# Mutations in a minibinder against a DUF3253 domain-containing protein

The target was a DUF3253 domain-containing protein from Dothideomycetes.

Target sequence: MSTSPTNTASILKPHITSFLHRRDPPKTFCPSEVARALSPAHLHSLGCQEWRDAMPLIREVIWEMRADGACEVTQKGEALGEEVGVGDVKGPIRVRRAAG

Starting binder: GPLTPDEQRRAAEVLRSLGALYREFGARIGRVAGLPPSPRRNAELNALLKALRAELRKVAKRVKDNKKLRRVYNAGAAIVFSSLYRTVKAAQ

Co-folded model of the target and the binder:
């Protein structure tokens, strides 16, 4: 079963938002924490067999939320510039509340 | 610290570049968003955001050597991209 971008966002945004609210700066979280928090039912709705399968979908939603101003993405403690799209990033990322 | 006169001139150049990208891509996105809804129109809108990011990369390169100017770029680029992203999403 394929899943639409709208369905993906409706499942993933609440989970990502929950992590954003629970992690007071300077704390961050990584996409794998979101993936591991997904229920079996949510994984099924996303077309995923296990949590790792959700990782690309979670990254896409994080970039959507970043573009909308809801979060920041960092690597090695530094915010990624807007010119870095989800397909451009290499290596582990962290997510945190948007500044100010 | 405060910007030196050279940094002020470079910051103004960066902001002018970002403004030009906003106007150019705003016009291009507006024209495509006005077409009848279709998967091709949505793909074109997404391609414009990708192209905008490529142009932002060129601007970012001009200030990679100076943290103060990178902050100016980051703030302006985030506004430009977020504004046009919302326009694209509203059309889709």
């Amino acid at each position: 079963m394929s899943t639409s971008p709208t369905n993906t966002a409706s499942i993933l945004k609440p989970h990502i938002t929950s992590f954003l609210h629970r992690r007071d700066p300077p704390k961050t979280f990584c996409p794998s924490e979101v993936a591991r928090a997904l229920s079996p039912a949510h994984l099924h709705s996303l077309g995923c067999q296990e949590w790792r399968d959700a990782m690309p979908l979670i990254r896409e939603v994080i970039w959507e939320m970043r573009a909308d101003g809801a979060c920041e993405v960092t690597q090695k403690g530094e915010a990624l510039g807007e010119e870095v799209g989800v397909g451009d990033v290499k290596g582990p990322i962290r997510v945190r509340r948007a500044a100010g | 610290g405060p910007l030196t006169p050279d940094e002020q001139r470079r910051a103004a150049e960066v902001l002018r570049s970002l403004g030009a990208l906003y106007r150019e891509f705003g016009a291009r996105i507006g024209r495509v968003a006005g077409l009848p809804p279709s998967p091709r129109r949505n793909a074109e809108l997404n391609a414009l955001l990708k192209a905008l990011r490529a142009e932002l990369r060129k601007v970012a390169k001009r200030v990679k050597d100076n943290k103060k100017l990178r902050r100016v770029y980051n703030a302006g680029a985030a506004i430009v991209f977020s504004s046009l992203y919302r326009t694209v999403k509203a059309a889709q």

Every structure and effect described here came from computation rather than measurement.

1. We began with S82A, in the binder's third helix, and it was predicted to be damaging. The serine had hydrogen-bonded to the backbone of target A67, and with alanine the binder could not be placed confidently. Alanine has no hydroxyl, so it probably gave up that bond and offered nothing in return.

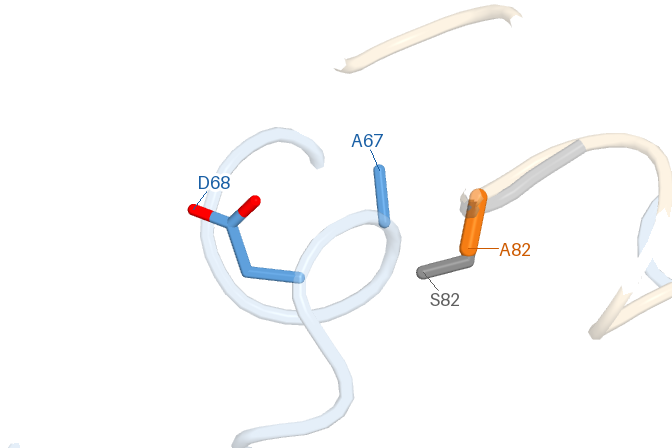
S82A near target A67 and D68, with the old side chain in gray, the new one in orange and target residues in blue. These views use one predicted model apiece and draw its polar contacts as dashes; the text counts only contacts that most of the models share.

2. At the same position, S82R gave a predicted gain. In place of the serine's hydrogen bond, arginine lay against target A67 and E82 and formed a salt bridge with E82. Reaching that carboxylate apparently outweighed sitting near the positive charge of target R66. This variant became the parent.

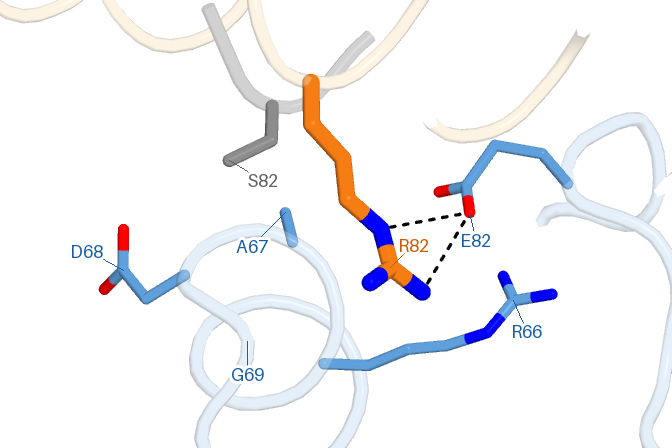
S82R with target R66, A67 and E82.

3. R57Y and F81R together brought a large predicted loss. From helix 2, binder R57 had rested on target E83 and paired with D88, while binder F81, in helix 3, had leaned on target E82. The variant had no reliable placement. Tyrosine cannot make that salt bridge, but either mutation could have been responsible.

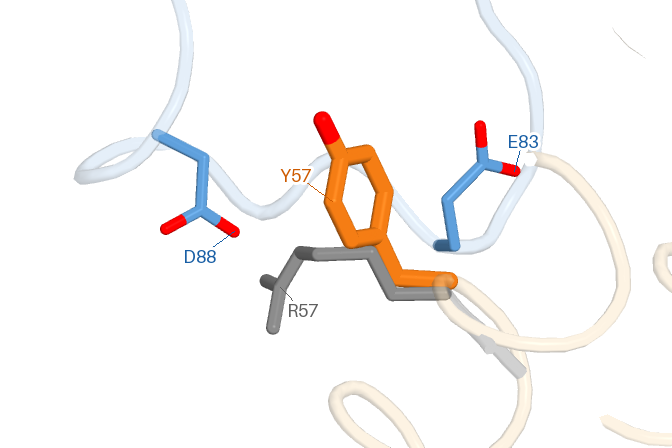
R57Y, overlaid on the parent's pose, with target E83 and D88.

4. A12R, in helix 1, was predicted to be tolerated, with no real change. Neither alanine nor arginine kept any steady contact with the target, which may be why the added charge mattered so little. The parent stayed as it was.

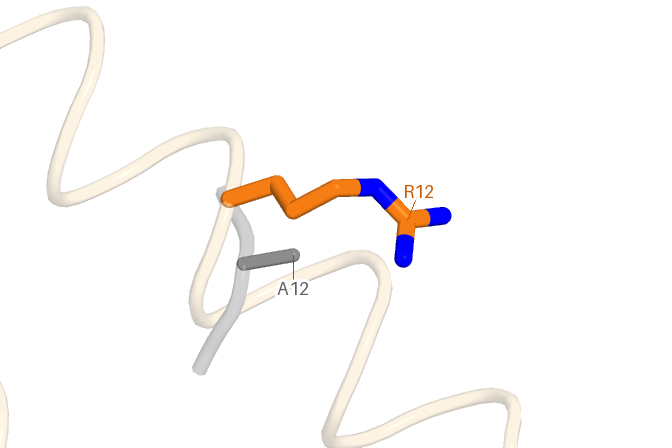
A12R, with no target residue near enough to draw.

5. Combining R57G with Y85Q was predicted to be damaging. Glycine lost the salt bridge to target D88 and only grazed E83, while glutamine, in helix 3, barely reached target A67, where the tyrosine had packed. Binder F81 also left target E82. New contacts, from binder R70 to target E78 and from binder A77 and A78 to target E82, apparently did not make up for the smaller side chains.

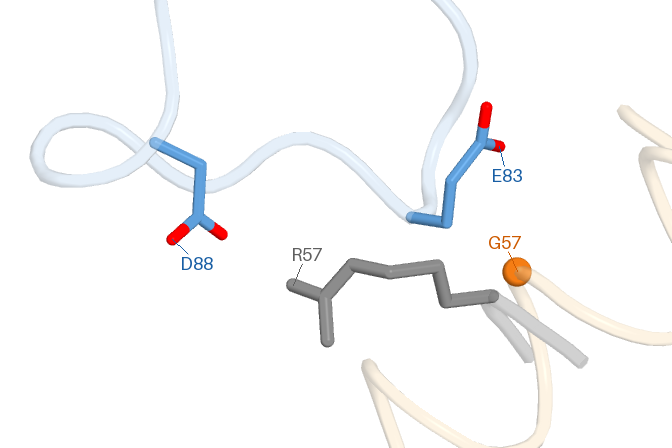
R57G beside target E83 and D88.

6. Next came A77N with Y85I, both in helix 3, and the predicted loss was large. Binder A77 had just brushed target E82, and binder Y85 had covered target A67; afterward, the binding arrangement was uncertain. Asparagine may have crowded the target's loop, or branched isoleucine may have fitted poorly where a flat ring had been.

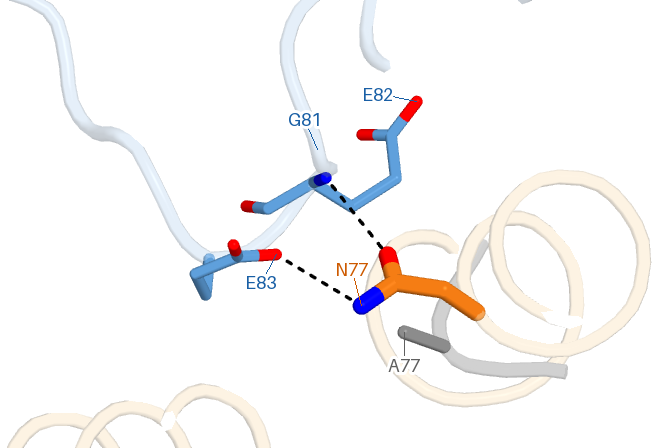
A77N with target G81, E82 and E83.

7. The pair F81Y and R82Y was predicted to be severely damaging. Both original residues had packed against target E82, and the arginine had also formed a salt bridge with it and touched A67. No dependable complex emerged with the two tyrosines. Losing the charge pair was a plausible cause, though the hydroxyl added at binder position 81 could also have contributed.

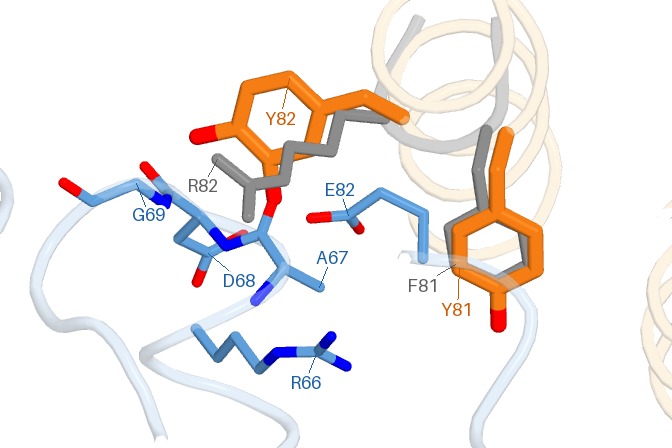
F81Y and R82Y with target R66, A67 and E82.

8. R53F, in helix 2, produced a large predicted loss. Although close to target R66, the arginine had held target E82 by both a salt bridge and a backbone hydrogen bond, and had lain along E83 and G85. Phenylalanine offers bulk but neither polar interaction, which probably explained why the variant could not be positioned with confidence.

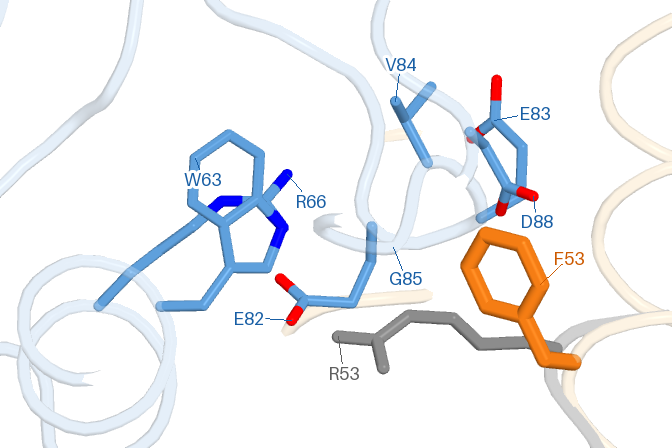
R53F, overlaid on the parent's pose, with target R66, E82, E83 and G85.

9. Y73R, in helix 3, was predicted to be strongly damaging. The tyrosine had packed against target E83 and hydrogen-bonded to it, whereas arginine left the binder's position in doubt. A positive side chain would seem to suit a glutamate, so the contacts did not explain this result.

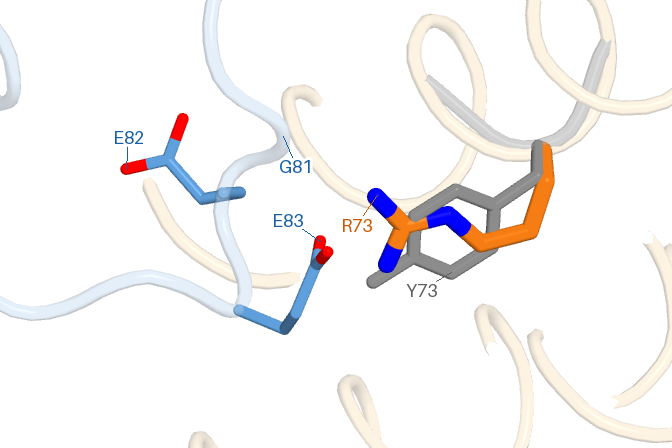
Y73R, overlaid on the parent's pose, with target G81, E82 and E83.

10. With K50R, in helix 2, the prediction was essentially unchanged. The mutation preserved the positive charge, and neither side chain engaged the target consistently, so there was presumably little to gain or lose. It was not carried forward.

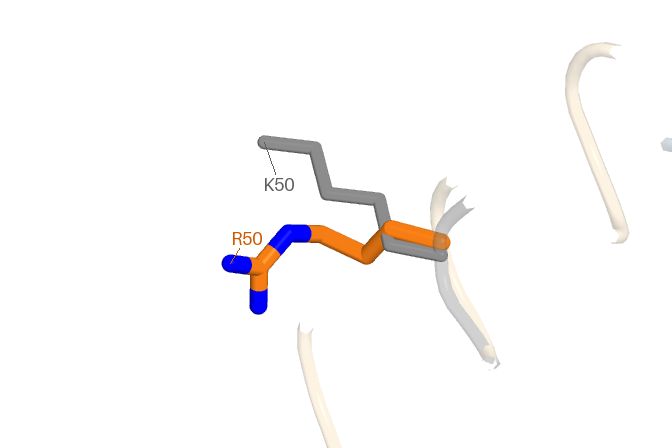
K50R, with no target residue within drawing range.

11. A12R together with Y73K was predicted to be advantageous. Lysine kept the packing on target E83 and replaced the tyrosine's hydrogen bond with a salt bridge. Elsewhere, binder R70 paired with target E78, and binder R82 no longer had its charge close to target R66. Position 12 still made no steady contact, and A12R alone had been neutral, so Y73K was the likely source of the gain. Given the loss with Y73R, charge alone seemed insufficient; perhaps lysine's smaller tip fitted better. Both mutations entered the parent.

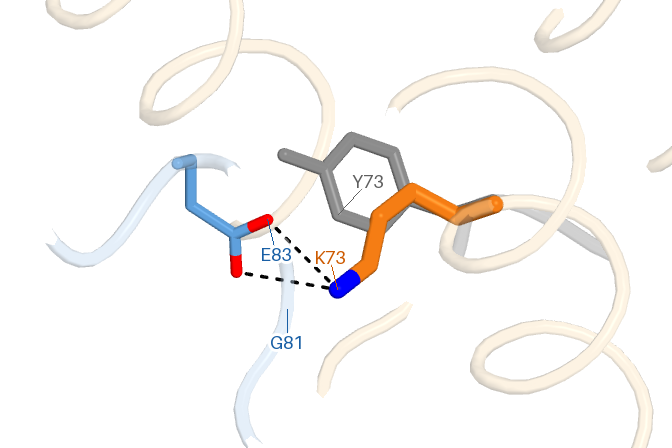
Y73K beside target G81 and E83.

12. R53E with R57G led to a large predicted loss. The two arginines had gripped the backbone of target E82 and E83 and formed salt bridges with E82 and D88. Without them, no convincing complex was found. Glutamate was probably repelled by this acidic patch, and glycine both removes a side chain and tends to loosen a helix.

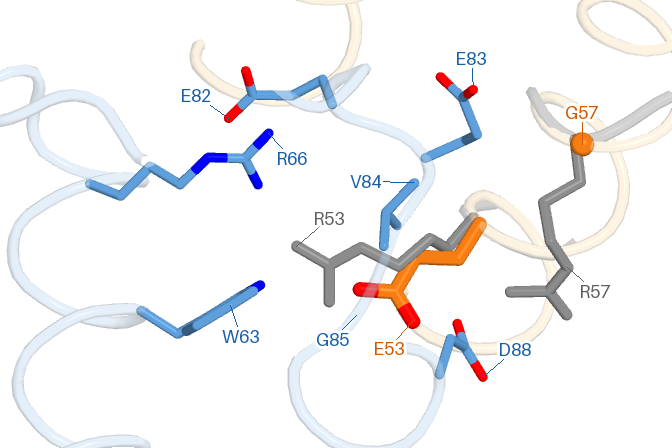
R53E and R57G with target E82, E83 and D88.

13. The variant carrying R82V and R86K showed a predicted loss. Valine still touched target E82 but gave up the salt bridge, the packing on A67 and a hydrogen bond that the arginine had made to the backbone of target R66. Binder R86, a turn further along, had no steady contact in the parent, and lysine only skimmed target A67. Binder R53 gained a contact with target V84. The contacts pointed toward R82V as the cause, but it was not tested alone.

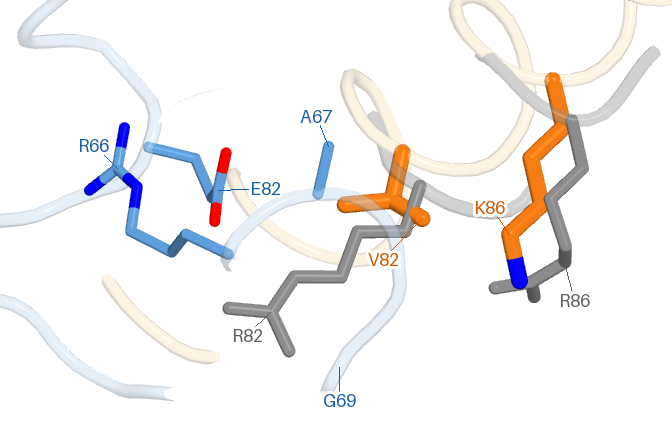
R82V and R86K with target R66, A67 and E82.

14. R53N was predicted to be highly damaging. The arginine had anchored target E82 and lain across E83 and G85, and with asparagine the placement became unreliable. Asparagine can hydrogen-bond but is short and neutral. Taken with the phenylalanine and glutamate variants, this suggested that the position needed both reach and positive charge.

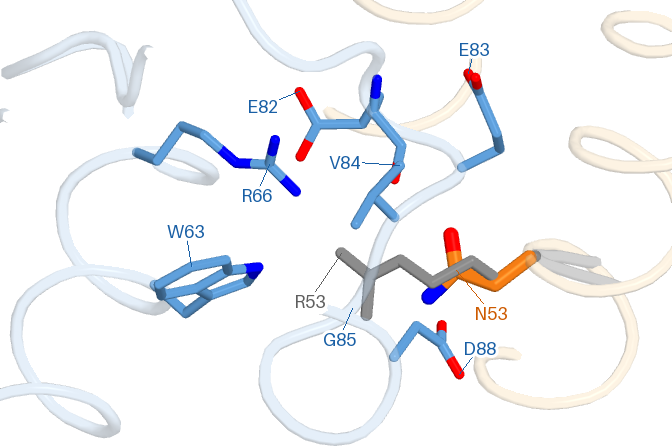
R53N, overlaid on the parent's pose, with target R66, E82, E83 and G85.

15. For N74L with Y85M, both in helix 3, the predicted loss was large. Binder N74 had lightly touched target A79 and G81, and binder Y85 had rested on target A67. The variant's complex was too uncertain to show new contacts. Leucine may have been unsuited to the loop's polar backbone, or methionine a poor substitute for the ring.

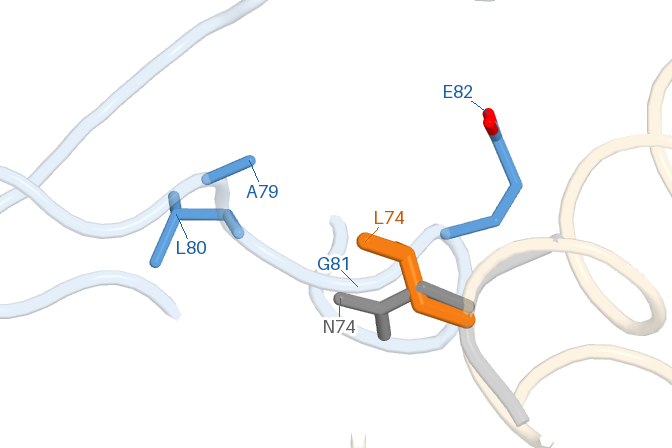
N74L, overlaid on the parent's pose, with target A79, L80, G81 and E82.

16. R23I with Y85R was predicted to be advantageous. Arginine kept the packing on target A67 and added a salt bridge to D68, although the charge of binder R82 again sat near target R66. Binder position 23, in helix 1, had no steady contact before or after. The new bridge was the likelier explanation, but neither mutation was tried alone. Both were kept.

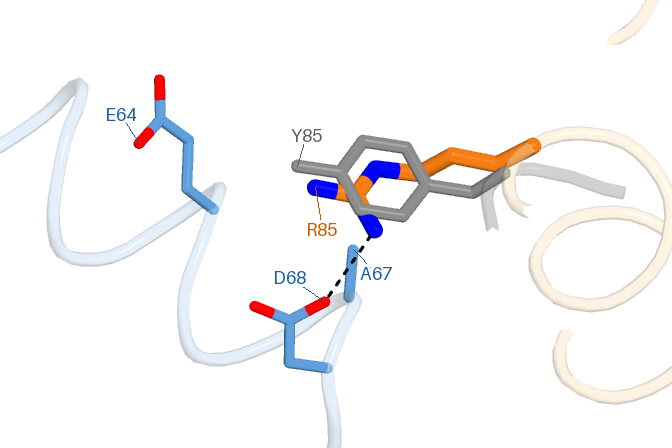
Y85R with target E64, A67 and D68.

That variant was the best overall. It carried A12R, R23I, Y73K, S82R and Y85R, with a confidently modelled interface and a large predicted gain over the start.

Final binder: GPLTPDEQRRAREVLRSLGALYIEFGARIGRVAGLPPSPRRNAELNALLKALRAELRKVAKRVKDNKKLRRVKNAGAAIVFRSLRRTVKAAQ

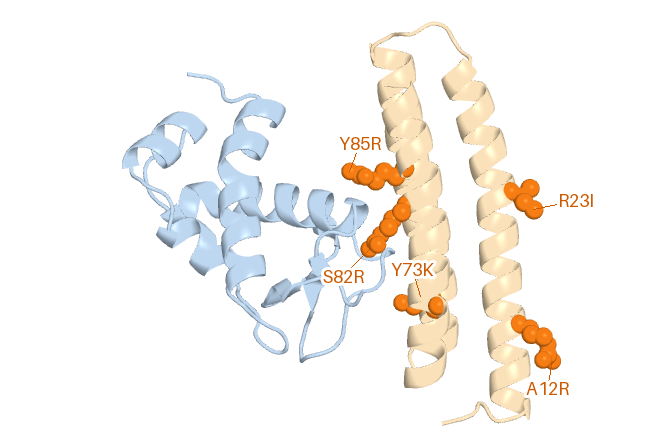
The whole final complex, with the target in pale blue, the binder in pale orange and side chains that differ from the start as orange spheres.

So what did this target want? The predictions favored long, positive side chains that could both lie against its surface and reach its carboxylates. On binder helix 2, these were R53, paired with target E82, and R57, paired with target D88. Both also hydrogen-bonded to the target's loop backbone, while binder L56 and A60 packed against target E83. On helix 3, binder R70, K73, R82 and R85 met target E78, E83, E82 and D68, respectively, and the ring of binder F81 rested on target E82.

The predictions argued against replacing binder R53, shrinking position 82, or treating arginine and lysine as interchangeable at position 73. Variants that changed R57, N74, A77 or F81, or put glutamine, isoleucine or methionine at position 85, also lost ground, though always with a second mutation present. Adding positive charge away from the interface made little predicted difference; it appeared to help where the side chain fitted against a particular acidic partner.